# Designing an antibody against a DUF302 protein

The target is a DUF302 domain-containing protein from Quatrionicoccus australiensis. The site is built around a helix running through residues in the late thirties to mid-forties, the loop that follows it, and neighbouring stretches that include the C-terminal helix. The binder is an antibody Fv.

Target sequence: MRRLLLSLICLLNTALVQADDWVSRQQVTGSFADAKEAVVMAIENRGLVINYTSHIADMLARTGADIGAGRKIFAEAEIIEFCSAGLSRKMMELDPHNIVMCPFALSIYTLPGEAGKVWLSYRRPQGKAAALVDKLLADVVAEAVR

Starting design: VH: QVQLQQSRAELARPGASVKMSCKASGYTSTGFIMQWVKQRPGQALEWIGYIFSATGRIKNNQKFKDKATLTADKSSSTAYMQLSSLTSDDSAVYYCARTLDNDTYWGQGTTLTVSS VL: DIVLTQSPAILSVTPGDSVSLSCRASQSVREQLHWYQQRSHESPRLLITYATDLASGIPSRFSGNGSGTDFTLNINSVETEDFGMYFCQQNYGRYYTFGGGTKLEIK

Predicted structure:
């Protein structure tokens, strides 16, 4: 009995660590416009440049009828892509293959039926240089979600 | 290197208006936040507000809501502040400041003297 | 508005002393607290950003710590060029605010 319980505890701890590492996802109360403004401000307060904004909900809405997909997935959804000149240079000087971590991206979206709720999410980068990017992304989200 | 060049010193009479400028050089990104700060002689820094150049969005300290008007010209990387209905309390040095890549850069200041 | 209270108002020291300057926020600003130096008749200069991060070109004798409401600027072995005013500033709130400043002067 004691050996079986110890093995079960170890398995549970290992599974929990593996399951949580690749995504950060938070929900805020408010409008999409207010959440987007807060994210943009958090990026720009740091002097970072927004390079591109992907309008994913609009793309899915435009193409859904053509492929017979009837379900509306998002009310609003955008992905904000940005860079840090200093951080990007630091990462790529350590290893040029760290280019794979650029650009940094935050997803802002609302779901049908969730009035007044906005999701903020990002993929958590992995590897040695990833900790600086992960911290930046976490700090931007934390500033935005007050 | 980011440098902020502010317009020259101003002398004005009570009741007038002045418009001062702050031009960013070194980088001409698609957008920047420019903040404005007041400092009377021997006193602390006082935040006036900021403008986001890409959209013209402004946030003001409530104290300066009717005193200071912030504008920007994105194409020239220049921000402007107009001070209206001047009084002797408006005599100060006015600074612009911009954050870039976690560093904050300050202009050299524009001195405003309001006297009758 | 988030009020920043700096203490002491005046700090008199001899070159070579090590000092700590305090900034207390009226509510949590997390790590969004920045330190500026202003020498007489000069523009402010950024020393520390986001509570702990040393700005470009600032000597390592400057350091910052704290989070939430209590923040400290440390100057190890004060040099003659370090005398002047020190301000904290927060950009956490809806509107930015500055502290009242600490004057670092020669004893």
């Amino acid at each position: 009995m004691r050996r079986l319980l110890l093995s079960l505890i170890c398995l549970l701890n290992t599974a929990l660590v593996q399951a949580d590492d690749w995504v950060s996802r938070q929900q805020v109360t408010g409008s999409f416009a207010d959440a987007k403004e807060a994210v943009v401000m958090a990026i720009e307060n740091r002097g970072l440049v927004i390079n591109y904004t992907s309008h994913i909900a609009d793309m899915l809405a435009r193409t859904g009828a053509d492929i017979g997909a009837g379900r509306k997935i998002f009310a609003e959804a955008e992905i904000i892509e940005f860079c840090s000149a200093g951080l990007s240079r630091k990462m790529m000087e350590l290893d040029p293959h760290n280019i794979v971590m650029c650009p940094f991206a935050l997803s802002i979206y609302t779901l049908p039926g969730e009035a007044g709720k906005v999701w903020l999410s990002y993929r958590r980068p992995q590897g040695k240089a990833a900790a600086l990017v992960d911290k930046l992304l976490a700090d931007v989200v934390a500033e935005a979600v007050r | 290197q980011v440098q902020l060049q502010q317009s020259r010193a101003e002398l004005a009479r009570p009741g007038a208006s002045v418009k001062m400028s702050c031009k960013a050089s070194g980088y001409t990104s698609t957008g920047f936040i420019m903040q404005w700060v007041k400092q009377r002689p021997g006193q602390a820094l006082e935040w006036i507000g900021y403008i986001f150049s890409a959209t013209g969005r402004i946030k003001n300290n409530q104290k300066f809501k009717d005193k200071a008007t912030l504008t920007a010209d994105k194409s020239s990387s220049t921000a402007y502040m107009q001070l209206s209905s001047l009084t002797s309390d408006d005599s100060a040095v006015y600074y612009c400041a911009r954050t870039l890549d976690n560093d904050t850069y300050w202009g050299q200041g524009t001195t405003l003297t309001v006297s009758s | 508005d988030i009020v920043l209270t700096q203490s002491p108002a005046i700090l008199s020291v001899t070159p070579g002393d090590s000092v700590s300057l305090s900034c207390r926020a009226s509510q949590s600003v997390r790590e969004q607290l920045h330190w500026y130096q202003q020498r007489s008749h000069e523009s402010p200069r950024l020393l520390i950003t986001y509570a702990t991060d040393l700005a470009s070109g600032i000597p390592s004798r400057f350091s910052g710590n704290g989070s939430g409401t209590d923040f400290t600027l440390n100057i190890n072995s004060v040099e003659t060029e370090d005398f002047g005013m020190y301000f904290c500033q927060q950009n956490y709130g809806r509107y930015y605010t500055f502290g009242g400043g600490t004057k670092l002067e020669i004893k």

All structures and outcomes here are computed, and no experiment backs them. Numbering runs sequentially along each chain and follows no antibody scheme. H: marks the heavy chain, L: the light chain, and residues without a prefix belong to the target. Each round mutates the running best and is compared with it.

## The heavy-chain loops

Round 1 makes H:A54G+H:N102G. H:A54, in CDR-H2, has no lasting contact with the target, while H:N102, in CDR-H3, forms a backbone-to-backbone hydrogen bond with R46. Is the interaction likely to be reinforced?

Result: No, it is likely undermined, and the pair is dropped. The variant cannot be placed reliably on the target. Glycine can still make backbone hydrogen bonds, so added loop flexibility is a plausible cause, though neither mutation can be blamed individually.

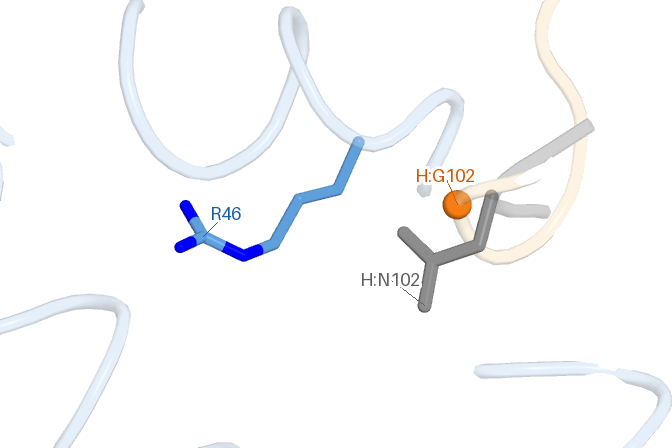
H:N102G beside R46, with the old side chain in gray, the new one in orange and the target in blue. The close-ups each come from a single predicted structure, whose polar contacts are dashed; a bond that most other predictions lack is treated as absent in the text.

Round 2 makes H:R57Y in CDR-H2. The arginine lies against E37 and forms a salt bridge with it. Is the variant predicted to be better, worse or a tie?

Result: Far worse, so H:R57 stays. No trustworthy binding arrangement emerges. Tyrosine cannot offset a carboxylate's charge, which suggests that this acidic helix face needs a positive partner.

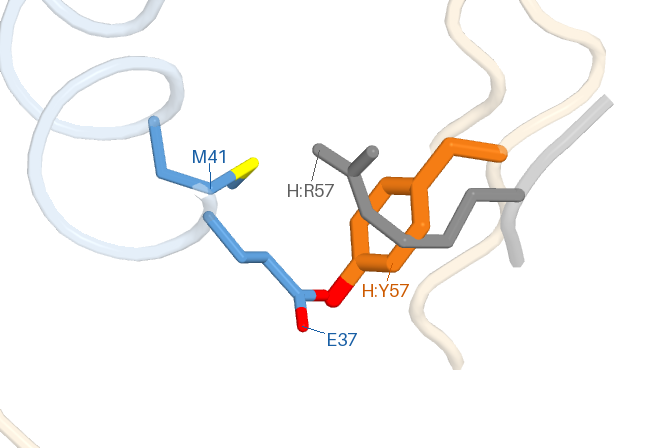
H:R57Y near E37 and M41, with the variant laid onto the earlier design's pose.

Round 3 makes H:T99N in CDR-H3, where the threonine rests against G47. Does this compromise predicted recognition of the target?

Result: No, predicted recognition is about the same, and the running best stands. The asparagine touches N45 and the binder shifts. H:Y50 and H:F52 engage E37, and H:R57 pairs with D34, while H:D101 loses hydrogen bonds to R46, S84 and G86. The gains and losses appear to cancel.

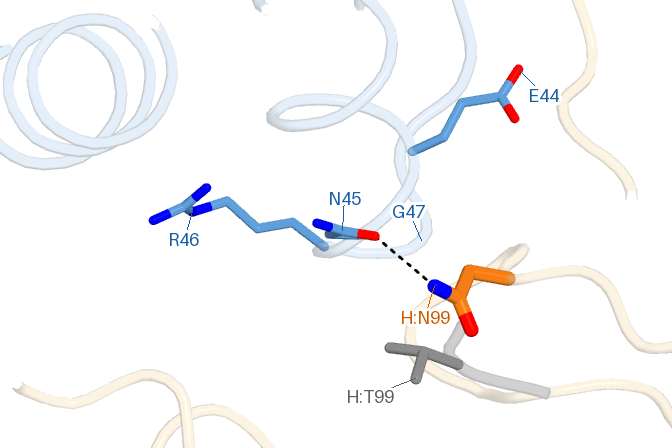
H:T99N with E44, N45, R46 and G47.

Round 4 makes H:Y50L in CDR-H2, replacing a ring that leans on M41. Does the variant show enhanced predicted affinity?

Result: No, it is comparable, and the mutation is not kept. The leucine makes no persistent contact with the target. Since little changes, the ring's contact with M41 probably contributes little.

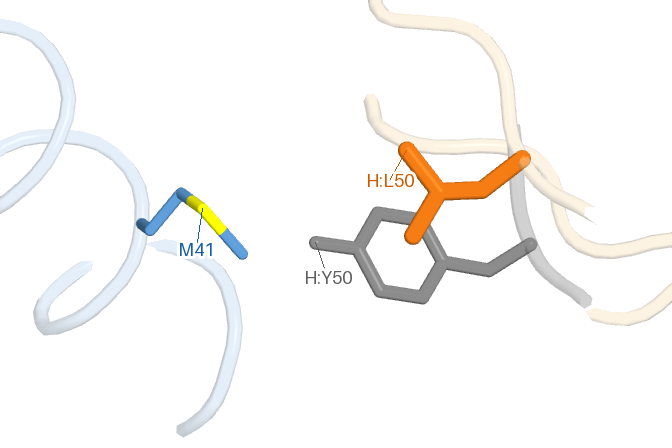
H:Y50L beside M41.

Round 5 makes H:D101L in CDR-H3. The aspartate's backbone bonds to the backbones of R46 and G47, and the residue also hydrogen-bonds to S84 and the backbone of G86. How is the variant expected to bind compared with the running best?

Result: More weakly, by prediction, so H:D101 stays. The model finds no dependable placement. Leucine is similar in size but has no side-chain acceptors. The carboxylate likely anchors the loop against the polar groups at the start of the A85–G86 helix.

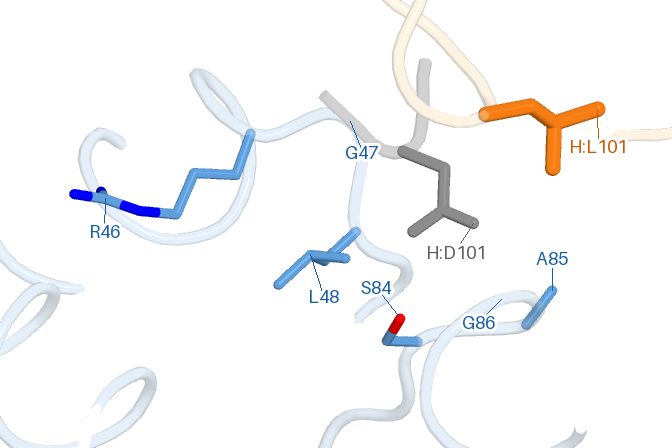
H:D101L near R46, G47, L48, S84, A85 and G86, with the variant laid onto the earlier design's pose.

Round 6 makes H:I33Y in CDR-H1. The isoleucine nestles against M41 and E44. Is the interaction likely to be reinforced?

Result: No, it is likely undermined severely, and H:I33 stays. The variant's position on the target becomes uncertain. A long, rigid tyrosine may simply not fit where the compact isoleucine meets the helix.

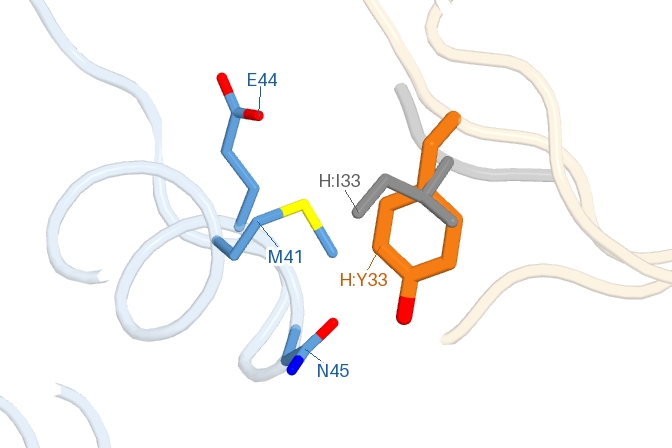
H:I33Y near M41, E44 and N45, with the variant laid onto the earlier design's pose.

Round 7 makes H:T99K+H:L100Y in CDR-H3. H:T99 rests against G47, and H:L100 only grazes R46 and G47. Is the prediction better, worse or a tie?

Result: A tie, and the starting design remains the running best. The lysine contacts N45, the tyrosine brushes G47 and A85, and H:D101 loses its backbone bond to R46. The pair could be individually neutral or could offset each other.

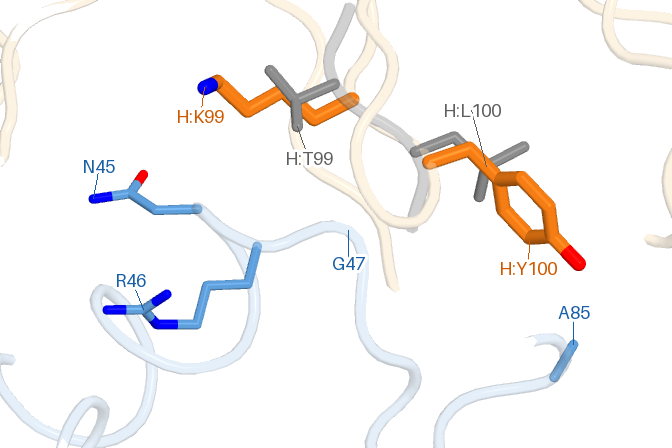
H:T99K+H:L100Y with N45, R46, G47 and A85.

## Around R46 and the C-terminal helix

Round 8 makes H:N102F+L:Y92F. H:N102 has its backbone bond to R46. L:Y92, in CDR-L3, lies against R146 and hydrogen-bonds to it through the backbone. Does the pair compromise predicted recognition?

Result: No, predicted recognition improves, and both mutations are carried forward. H:F102 keeps the backbone bond and settles its ring against R46, L48 and L136, while L:F92 repeats the tyrosine's contacts. H:D101 trades its backbone bond with R46 for a hydrogen bond to the backbone of A85, and L:R30 comes to rest on A142. Covering the two leucines is an attractive explanation, but neither mutation is tested alone.

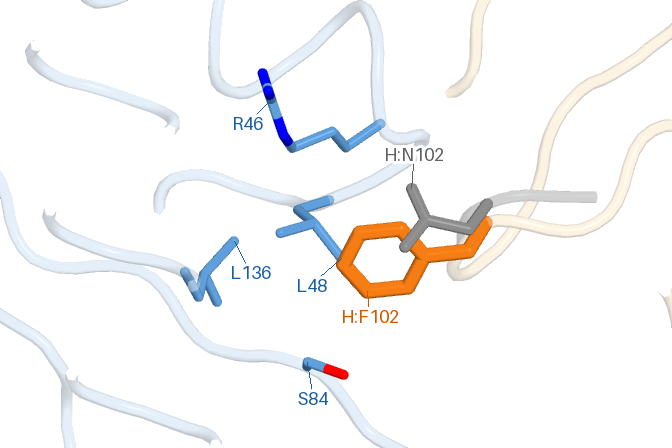
H:N102F with R46, L48, S84 and L136.

Round 9 makes L:R30K in CDR-L1, where the arginine now touches A142. Does the variant show enhanced predicted affinity?

Result: No, it is comparable, so L:R30 stays. The lysine lies against R146 instead. H:T99 gains contact with G47, and L:N91 loses a backbone hydrogen bond to N45. This position seems to accept either long, positive side chain.

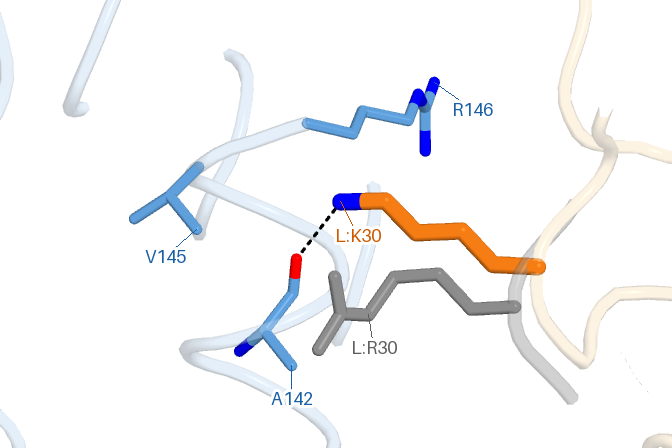
L:R30K with A142, V145 and R146.

Round 10 makes L:Y50E in CDR-L2, where the tyrosine lies against R46. How is the variant expected to bind compared with the running best?

Result: More tightly, by prediction, and it becomes the running best. The glutamate forms salt bridges with R46 and K135, although it also sits near the like-charged D139. Elsewhere, L:R30 pairs with D139, H:Y50 hydrogen-bonds to N45, and H:K59 meets M41. The hydrogen bonds from L:Q32 to E143 and from L:N91 to N45 are lost. Matching the two basic residues probably outweighs the nearby repulsion.

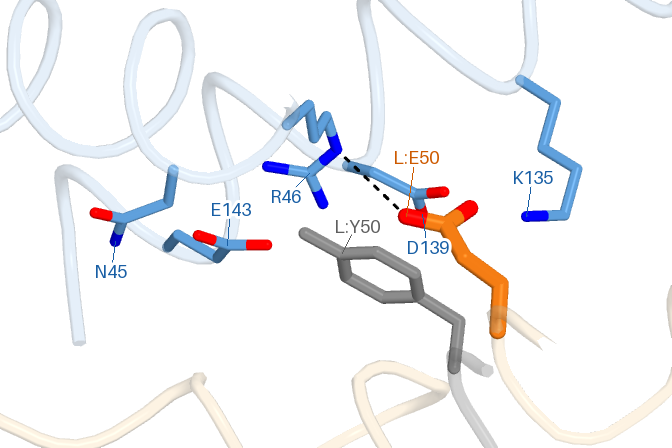
L:Y50E with N45, R46, K135, D139 and E143.

## Around N45 and the adjoining loop

Round 11 makes L:Y96F in CDR-L3. The tyrosine both touches N45 and hydrogen-bonds to it. Is the interaction likely to be reinforced?

Result: No, it is likely left as is, and L:Y96 stays. Phenylalanine keeps the ring contact without the hydrogen bond, and H:I33 loses contact with E44. The hydroxyl appears dispensable.

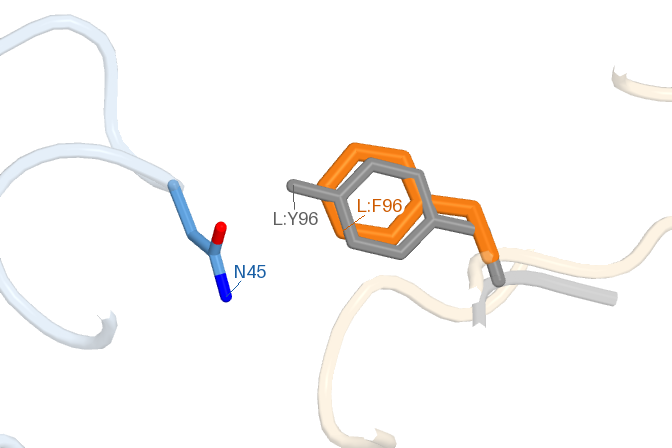
L:Y96F beside N45.

Round 12 makes H:G31L in CDR-H1. The glycine has only glancing contact with G47 and V49. Is the variant predicted to be better, worse or a tie?

Result: A tie, so the mutation is set aside. The leucine merely skims E44. Contacts appear between H:Y50 and M41, H:T99 and R46, and L:F92 and A142, without a net benefit. The added side chain probably lies too far out to be buried.

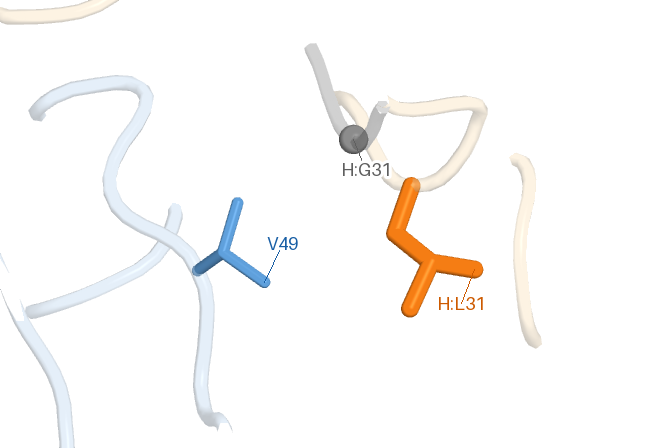
H:G31L near V49.

Round 13 makes H:Y50S. In the running best, this tyrosine hydrogen-bonds to N45. Does the mutation compromise predicted recognition?

Result: No, predicted recognition improves, and H:S50 is carried forward. The serine has no stable contact with the target, and H:I33 loses its contact with E44, so the contacts do not explain the gain. Leucine only tied here, on an earlier background. A small side chain may give its neighbours more room.

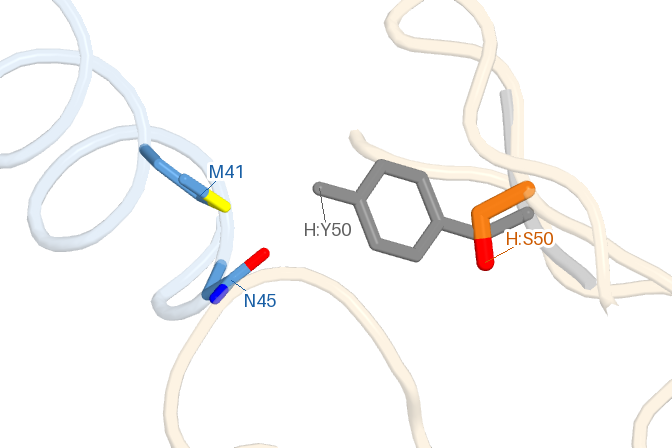
H:Y50S with M41 and N45.

Round 14 makes H:L100Y alone. The leucine still only grazes R46 and G47. Does the variant show enhanced predicted affinity?

Result: Yes, predicted affinity is enhanced, and this becomes the running best. The tyrosine lightly touches R46, G47 and A85, and H:I33 regains E44. Such light contact hardly explains the improvement, though the ring may help position CDR-H3. The same mutation was part of a tie in round 7, so either H:T99K masked it or it depends on the mutations adopted since.

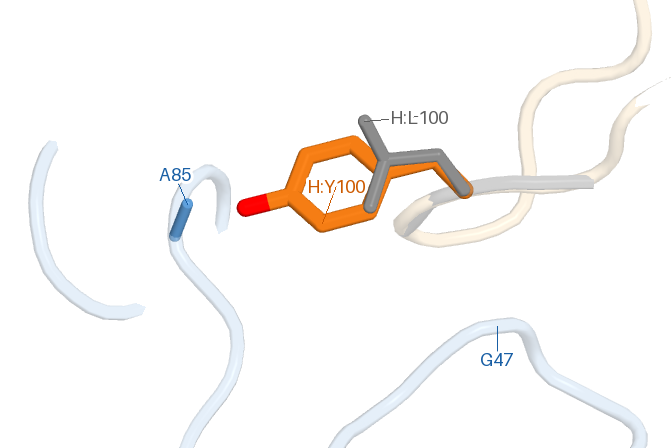
H:L100Y with G47 and A85.

Round 15 makes H:F52Y+L:Y96W. H:F52, in CDR-H2, lies against E44 and V49, and L:Y96 touches and hydrogen-bonds to N45. How is the variant expected to bind compared with the running best?

Result: More weakly, by prediction, and the pair is dropped. H:Y52 keeps E44 but loses V49, and L:W96 makes no lasting target contact. H:K59 and L:N91 lose their hydrogen bonds to N45, and H:D101 loses contact with L48. Since phenylalanine was tolerated at L:96, tryptophan's bulk may disturb the groups around N45, but H:F52Y could equally be responsible.

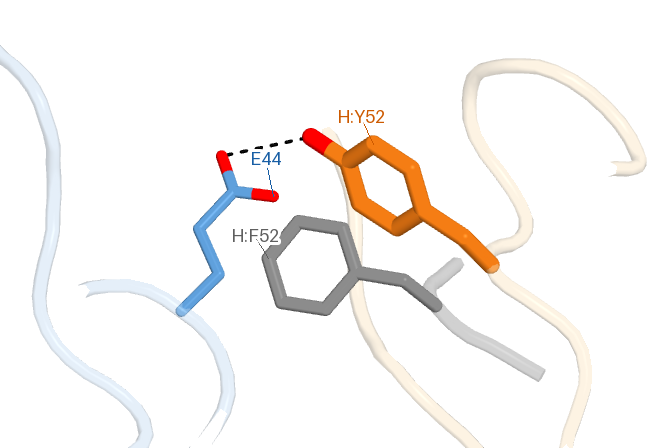
H:F52Y beside E44, with the old binder laid onto the new pose.

## The whole interface

The overall best is the round 14 design, carrying H:Y50S+H:L100Y+H:N102F+L:Y50E+L:Y92F. Its predicted binding is far better than that of the start, and its interface is modelled with confidence.

Final design: VH: QVQLQQSRAELARPGASVKMSCKASGYTSTGFIMQWVKQRPGQALEWIGSIFSATGRIKNNQKFKDKATLTADKSSSTAYMQLSSLTSDDSAVYYCARTYDFDTYWGQGTTLTVSS VL: DIVLTQSPAILSVTPGDSVSLSCRASQSVREQLHWYQQRSHESPRLLITEATDLASGIPSRFSGNGSGTDFTLNINSVETEDFGMYFCQQNFGRYYTFGGGTKLEIK

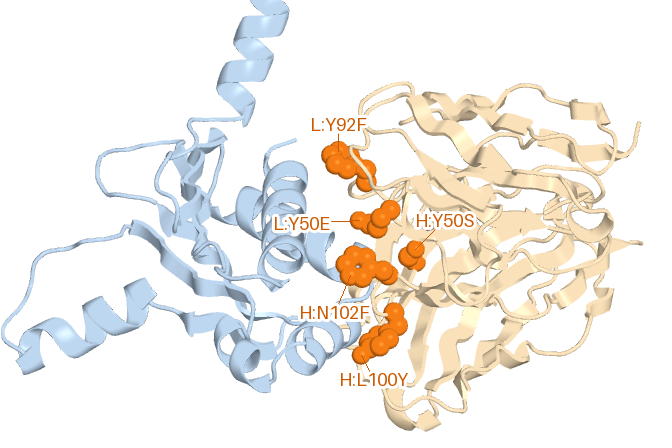
The whole final complex, with the target in pale blue, the binder in pale orange and the side chains that differ from the start as orange spheres.

At the centre, the predictions favor a CDR-H3 that pairs its backbone with R46 and G47. H:101 suits an aspartate that can hydrogen-bond to S84 and G86. H:102 suits a phenylalanine over L48 and L136, although that was adopted together with L:Y92F, whose ring ends up against E143 and R146. Tyrosine at H:100 helps in the later background.

Along the helix from E37 to N45, they favor a compact hydrophobic residue at H:33 and a positive charge at H:57. In the final model, H:R57 pairs with E44, L:R94 takes over E37, and H:F52 covers E44 and V49. N45 is held by H:K59, L:N91, L:G93 and L:Y96, with tyrosine or phenylalanine acceptable at L:96 and a small serine preferred at H:50.

Near the C-terminal helix, they favor glutamate at L:50 and accept arginine or lysine at L:30. The salt bridges of L:E50 do not persist in the final model, where it and L:E31 lie close to D139, so further negative charge there deserves caution.

The predictions argue against tyrosine at H:33 or H:57, leucine at H:101, paired glycines at H:54 and H:102, and enlarging the rings at H:52 and L:96 together.